The target is human ATP-dependent RNA helicase DHX58, specifically its RLR CTR domain.

Target sequence: QRENQRQQFPVEHVQLLCINCMVAVGHGSDLRKVEGTHHVNVNPNFSNYYNVSRDPVVINKVFKDWKPGGVISCRNCGEVWGLQMIYKSVKLPVLKVRSMLLETPQGRIQAKKWSRVPFSVPDFDFLQHCA

Starting minibinder: SSGLSPAERRMARIERMAEELGARHEAFLKESKRLLAEAEASGSPERMRQAEERVLNLADGVFELMDNFMDEVAKAQQ

Folding the sequences together gives this model.
Amino acid sequence: QRENQRQQFPVEHVQLLCINCMVAVGHGSDLRKVEGTHHVNVNPNFSNYYNVSRDPVVINKVFKDWKPGGVISCRNCGEVWGLQMIYKSVKLPVLKVRSMLLETPQGRIQAKKWSRVPFSVPDFDFLQHCA
Amino acid sequence: SSGLSPAERRMARIERMAEELGARHEAFLKESKRLLAEAEASGSPERMRQAEERVLNLADGVFELMDNFMDEVAKAQQ
């Protein structure tokens, strides 16, 4: 029996809000985890809700298949959400969980870590995404 | 000081974080597979629960470092 008898919600019942301005910016069903840890929003329309910095800091170190890119910020209020990173030549918006307010059937939740959210996030399917 | 400008020191820190993040991520993937495999082989539900908690704790560390890295990059953009 699991020590964490946490309630699990279907991910399609989760909405993402900007932590600062509470504007609805995404849906839980659009989340994917890449290599077990990186949480990205794969909906192509998600880019309508954020700005990406134009002059990203150049970082010479590359970790695994990731290359950092520009800073992602809420288009409505400017709250920093994370980075648009490049994974195997694909640009993906990598999100800090602390920048999101999670609207669930049991109310709004602010999680400290993506590992601790009360829903399962599917793995990123690189071939499916690029098809 | 090390003879680097404040901006150069910030970039050096960001690059160290990127390197550490990569190493931590690789360690997480390797150790998570090992812990879960050993627990599975044991046949013990209690050992499986303990292994799963250890994996979550390792993931927490990677997420913390990732979030801190992204915050430092965002600061450098300003």
């Amino acid at each position: 029996q699991r020590e964490n008898q946490r309630q699990q919600f279907p991910v399609e019942h989760v909405q993402l809000l900007c932590i600062n301005c509470m504007v609805a910016v995404g849906h839980g069903s659009d989340l994917r985890k890449v290599e077990g840890t990186h949480h990205v929003n794969v909906n192509p329309n998600f880019s309508n809700y954020y700005n990406v910095s134009r002059d990203p800091v150049v970082i010479n170190k590359v970790f695994k298949d990731w290359k950092p890119g520009g800073v992602i910020s809420c288009r409505n209020c400017g709250e920093v959400w994370g980075l648009q990173m490049i994974y195997k030549s694909v640009k993906l918006p990598v999100l800090k969980v602390r920048s999101m307010l999670l609207e669930t059937p049991q109310g709004r939740i602010q999680a400290k870590k993506w590992s601790r959210v009360p829903f399962s996030v599917p793995d990123f399917d690189f071939l499916q995404h690029c098809a | 000081s090390s003879g680097l400008s404040p901006a150069e020191r910030r970039m050096a820190r960001i690059e160290r974080m990127a390197e550490e993040l990569g190493a931590r991520h690789e360690a997480f993937l390797k150790e998570s597979k090992r812990l879960l495999a050993e627990a599975e082989a044991s046949g013990s539900p209690e050992r499986m629960r303990q292994a799963e908690e250890r994996v979550l704790n390792l993931a927490d560390g990677v997420f913390e470092l990732m979030d801190n890295f992204m915050d430092e990059v965002a600061k450098a953009q300003q």

All structures and changes in binding described here are predictions, not measurements.

The first trial makes the swap E52→D in the binder's second helix, where the glutamate has no lasting contact with the target. Predicted binding is essentially unchanged, so the starting design remains the running best. D52 hydrogen-bonds to target Q1, but a bond to a presumably mobile chain end may be worth little.

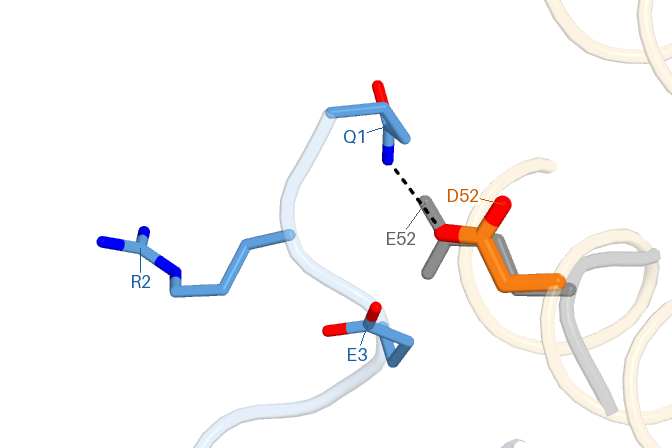
Binder swap E52→D, with the old side chain in gray, the new one in orange and target Q1, R2 and E3 in blue. These views use one predicted model apiece and draw its polar contacts as dashes; the description keeps to bonds found in a majority of the models.

Trial 2 makes M66→L in helix 2, replacing a methionine that rests against target H38 and F63. The design is predicted to bind slightly better and becomes the running best. L66 keeps only the H38 contact, while binder F28 gains one with target G36. Leucine is less flexible than methionine and may settle here at lower cost.

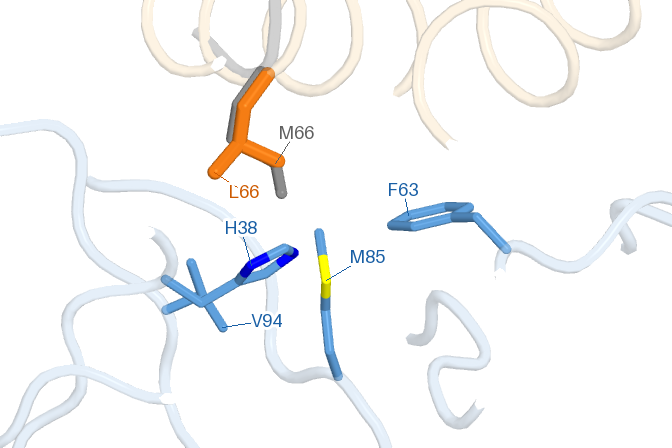
M66→L beside target H38, F63, M85 and V94.

In trial 3, D67→E lengthens a helix 2 acid that lies against target K96. The swap is predicted to be harmless but no help, and is dropped. E67 adds a salt bridge to target R98 and a hydrogen bond to the backbone of target V97. The cost of ordering a longer side chain may cancel these gains.

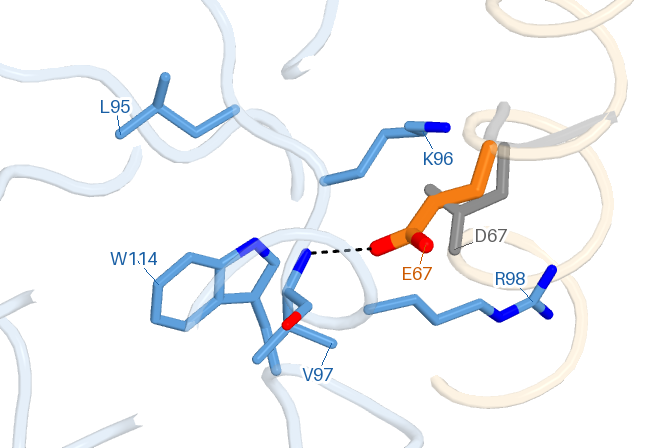
D67→E with target K96, V97 and R98.

Trial 4 tests E15→S in helix 1, where the glutamate touches target N60 and hydrogen-bonds to its backbone. Predicted binding holds level, and E15 stays. Serine only grazes target I59, but binder A18 and L21 now meet target V62, which may offset the loss.

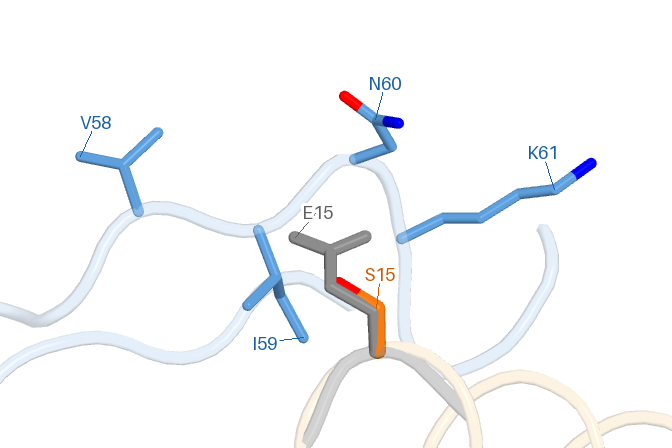
E15→S near target I59, N60 and K61.

Trial 5 applies A76→W to an alanine late in helix 2 that just brushes target V57. The predicted effect is neutral, and the swap is not kept. Tryptophan does lie against V57, so extra hydrophobic contact at this spot appears to add little.

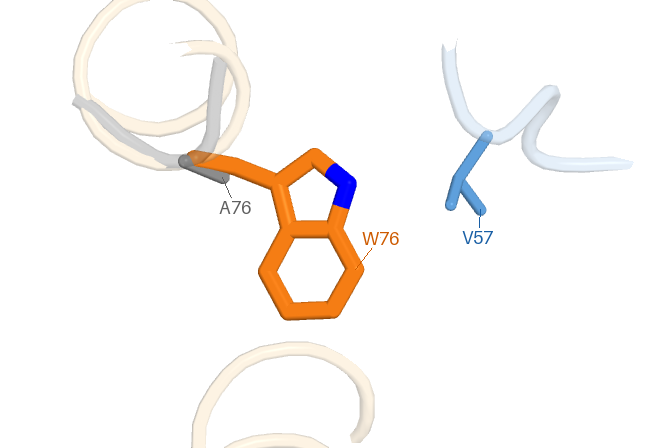
A76→W next to target V57.

Trial 6 combines A59→Q and F63→S in helix 2. Binder A59 scarcely reaches target S115, whereas binder F63 sits against target T37, H39, W114 and S115. The pair is predicted to be helpful, and both swaps enter the running best. Q59 rests on target G36, and S63 hydrogen-bonds to the backbone of target T37. This fairly polar patch may suit polar side chains better than a bulky ring, though neither swap can be credited alone.

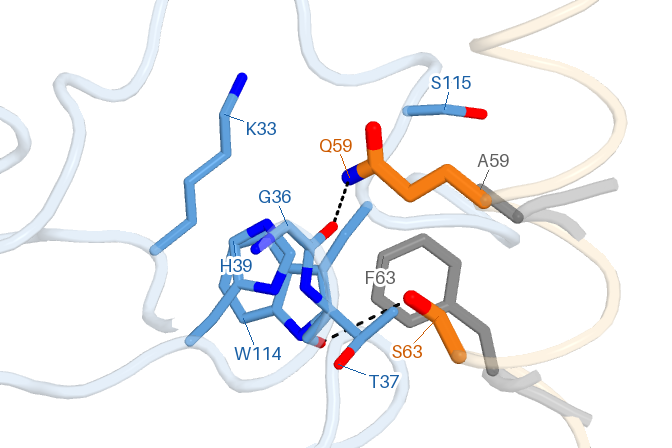
A59→Q and F63→S among target G36, T37, H39, W114 and S115.

Trial 7 repeats D67→E on the new running best, in which the aspartate touches target K96 and bonds to the backbone of target V97. Again predicted binding hardly moves, and D67 is retained. Glutamate adds a salt bridge and a backbone hydrogen bond with target R98, while binder S63 loses its bond to target T37. Either acid seems adequate here.

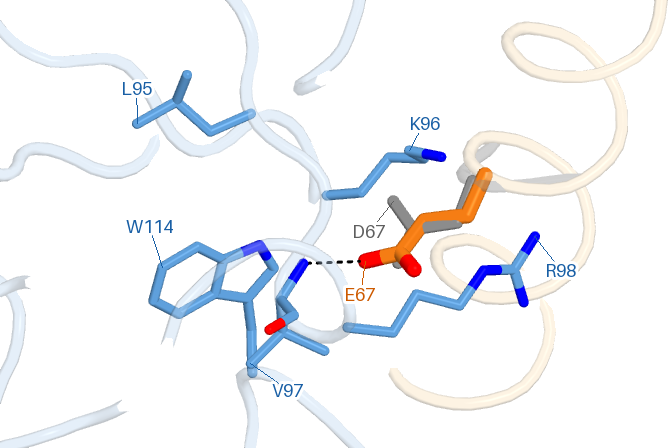
D67→E shown against target K96, V97 and R98.

Trial 8 pairs N57→E, at a helix 2 position with no stable target partner, with D67→W, which replaces the aspartate contacting target K96 and V97. Together they are predicted to be harmless, without benefit, and neither is kept. E57 finds no partner either. W67 spreads across target K96, V97, K112, K113 and W114, but binder D71 loses its salt bridge to target R98, suggesting a trade of charge pairing for packing.

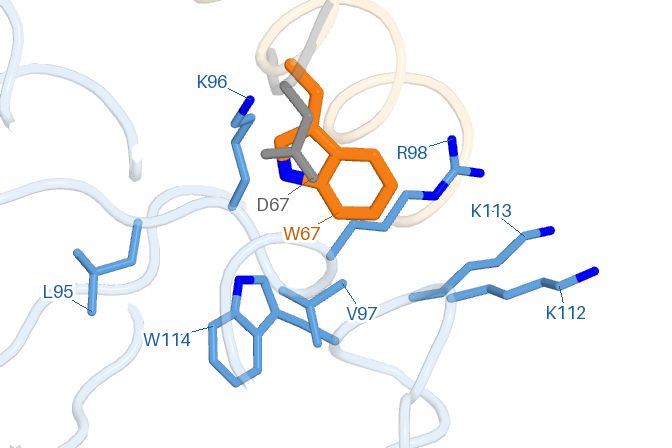
D67→W with target K96, V97, R98, K112, K113 and W114.

Trial 9 alters both helices through H25→D and L66→H. Binder H25 lies against target E35 and T37 and hydrogen-bonds to the latter, while L66 touches target H38. This variant is predicted to bind worse and is discarded. Both new residues bond to T37, but D25 brings a negative charge close to E35, and H66 puts a polar ring in place of a hydrophobic side chain. Either could be responsible.

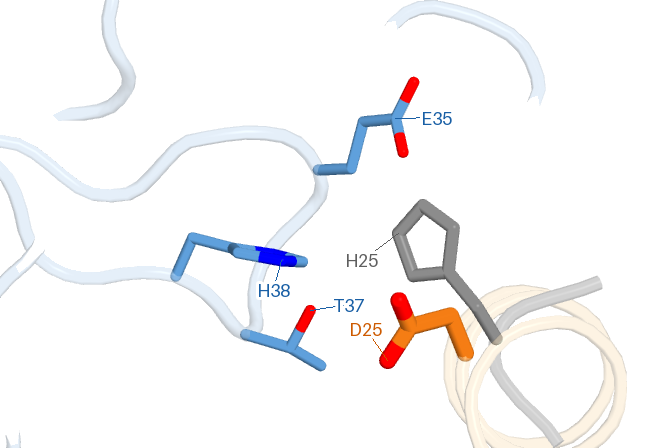
H25→D beside target E35, T37 and H38.

In trial 10, L56→Q replaces a helix 2 leucine that leans on target S115. No real change in binding is predicted, so the running best stands. Glutamine preserves that contact and hydrogen-bonds to target R2. As in the first trial, a bond near the start of the target chain seems to count for little.

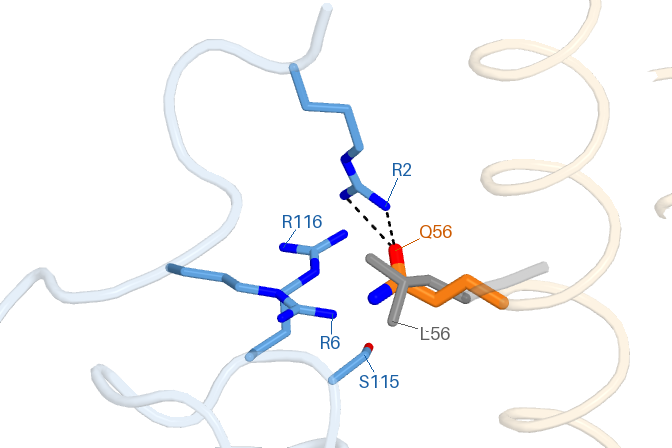
L56→Q with target R2, R6, S115 and R116.

Trial 11 makes F69→V in helix 2, where the ring nestles against target I59 and P68. The swap is predicted to be harmful, and F69 stays. Valine makes only glancing contact with I59 and no longer reaches P68, so it is probably too small to fill this hydrophobic site.

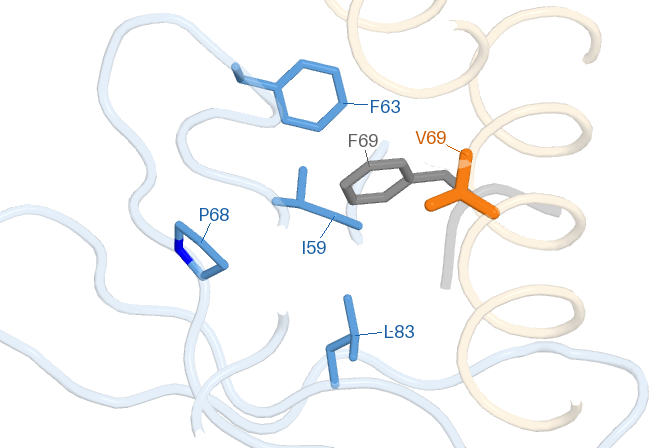
F69→V among target I59, F63, P68 and L83.

Trial 12 joins A18→E in helix 1 to V62→N in helix 2. Binder A18 skims target K61 and F63, and binder V62 presses on target T37. Predicted binding worsens, and both are dropped. E18 meets target I59 and K61 and bonds to the backbone of target V62, but N62 nearly loses T37, and binder H25 loses it too. That loosening may outweigh the new contacts, although the swaps are not tested separately.

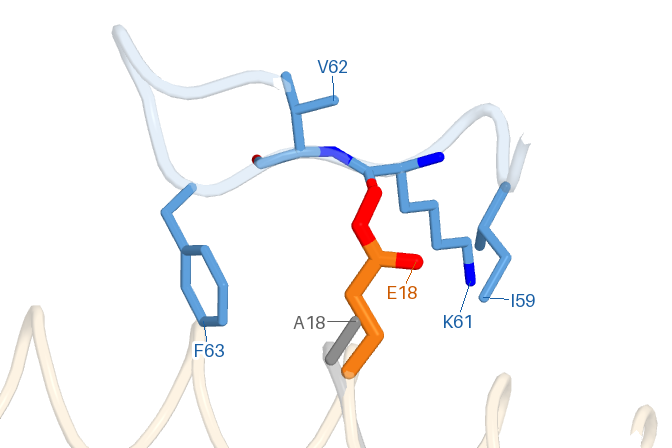
A18→E near target I59, K61, V62 and F63.

Trial 13 makes the single swap H25→N, replacing the ring that lies on target E35 and T37 and bonds to T37. The design is predicted to bind worse, so histidine remains. Asparagine hydrogen-bonds to both target residues but no longer fits closely against them. The ring's packing therefore seems to supply something that hydrogen bonds alone do not.

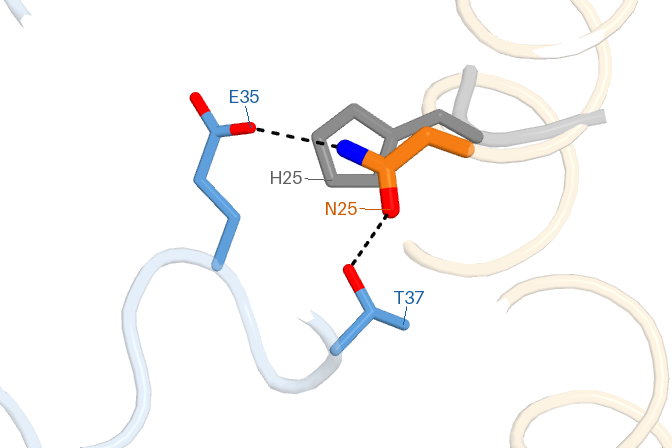
H25→N facing target E35 and T37.

Trial 14 combines E64→Q with L66→M, at helix 2 positions touching target K113 and H38, respectively. The combination is predicted to be harmful and is set aside. Q64 loses hold of the target, while M66 keeps H38 and regains target F63. The result fits the slight preference for leucine in trial 2, though removing an acid near K113 may also contribute.

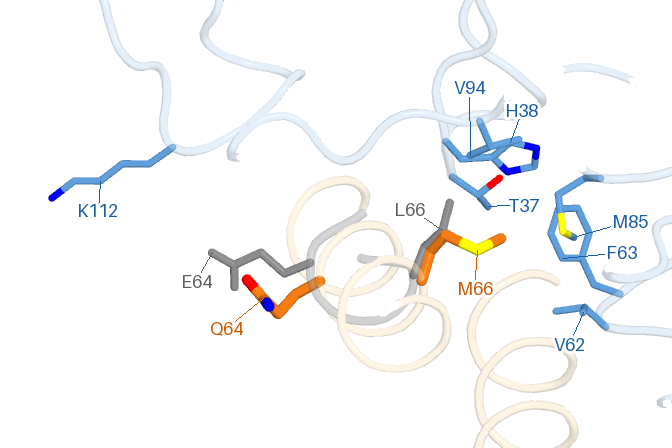
E64→Q and L66→M with target H38, F63, V94 and K112.

Trial 15 tries L56→M at the leucine lying against target S115. This swap is predicted to be slightly helpful and is carried into the running best. Methionine touches both S115 and target R116. Its long, nonpolar side chain may lie along the arginine's hydrocarbon stem, a contact that glutamine does not make in trial 10.

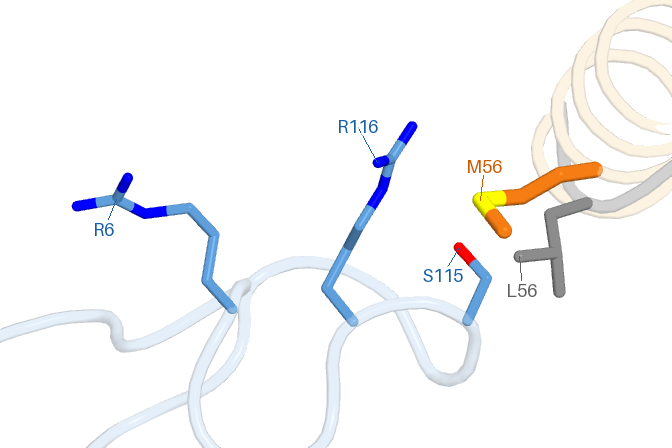
L56→M beside target R6, S115 and R116.

Trial 16 replaces two acids with amides, E15→N and D71→Q. Binder E15 bonds to target N60 and touches target K61, while D71, in helix 2, forms salt bridges with target K96 and R98. Worse binding is predicted, and both acids stay. N15 still bonds to the N60 backbone, but Q71 has only a hydrogen bond to K96, and binder D67 also loses its bridge to R98. Since position 15 tolerates serine, the lost charge at 71 is the likelier cause, though it is not isolated.

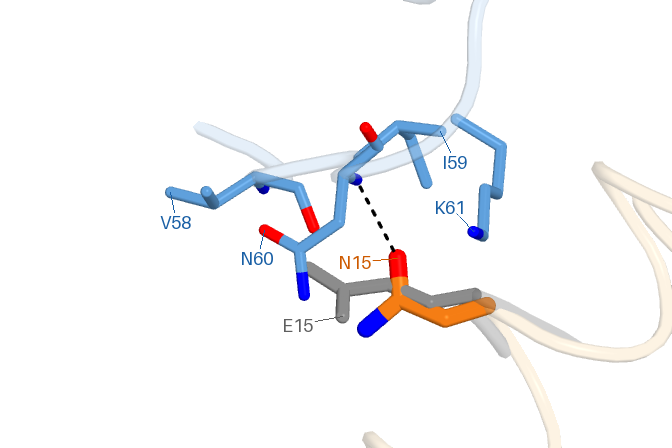
E15→N alongside target I59, N60 and K61.

In trial 17, P6→A changes a proline at the start of helix 1 that makes no persistent target contact. The swap is predicted to be harmless, with no gain, and is not adopted. Alanine also stays clear of the target, which probably explains the indifference.

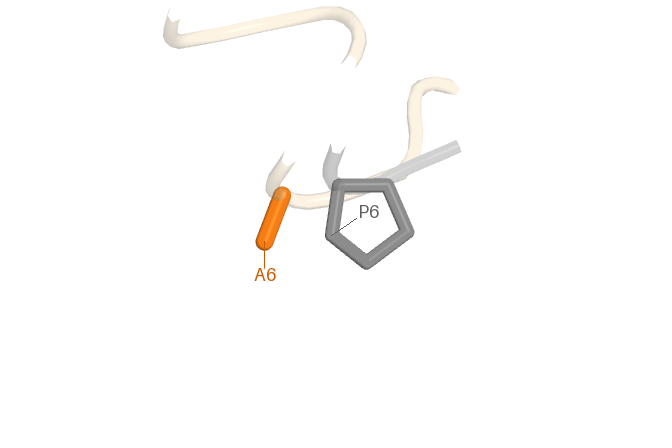
P6→A, with no target residue near enough to be drawn.

Trial 18 alters the binder's C-terminus with Q77→Y and Q78→L. Q77 hydrogen-bonds to target S53 and touches target P56, V57 and V71, while Q78, just past helix 2, has no regular partner. The variant is predicted to bind worse and is not kept. Y77 lies against target P56, V58 and I59 without the S53 bond, and L78 takes over V71. Losing that bond or disturbing helix 1, where binder M11 shifts from target V57 to V58, may explain the decline, but the swaps' shares are unknown.

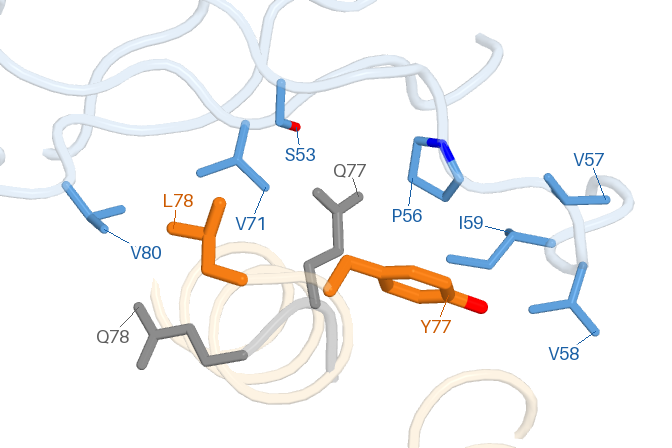
Q77→Y and Q78→L near target S53, P56, V57, V58, I59 and V71.

The best design overall carries L56→M, A59→Q, F63→S and M66→L. It is predicted to bind far better than the starting design, and its interface is modelled with confidence.

Final sequence: SSGLSPAERRMARIERMAEELGARHEAFLKESKRLLAEAEASGSPERMRQAEERVMNLQDGVSELLDNFMDEVAKAQQ

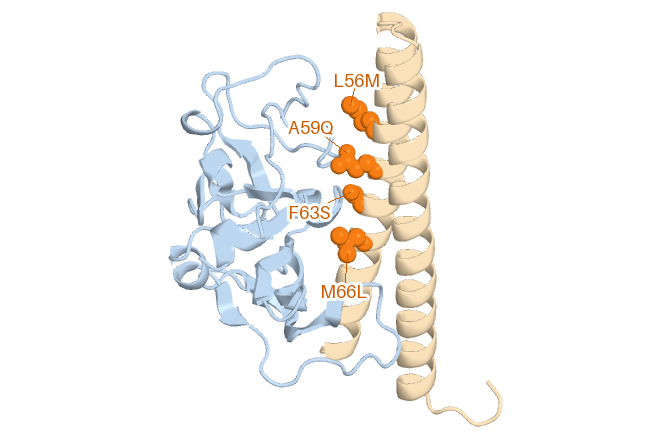
The whole final complex, with the target in pale blue, the binder in pale orange and side chains that differ from the start as orange spheres.

The predictions favor a binder that combines hydrophobic packing with acids facing the target's basic residues. Binder position 69 prefers a large side chain, with phenylalanine covering target I59, F63 and P68, and position 66 slightly prefers leucine to methionine against target H38. Binder M11, I14, L21, M70, V73 and A74 extend this packing, though none is varied. Around target E35, G36 and T37, the favored set is histidine at 25 and valine at 62, with glutamine at 59 and serine at 63 taken as a pair. Binder D67 and D71 pair with target R98, D71 also with K96, and D60 with R116, where methionine at 56 brings a slight predicted gain.

The predictions argue against shrinking F69 or exchanging the H25 ring for a small polar group. Less directly, since the evidence comes from paired swaps, they disfavor an acid beside target E35, polar residues at binder 62 or 66, neutralizing binder E64 or D71, and bulky hydrophobic replacements for the terminal glutamines. Extra bonds to the target's N-terminus and larger side chains at binder 67 or 76 add contacts without improving predicted binding.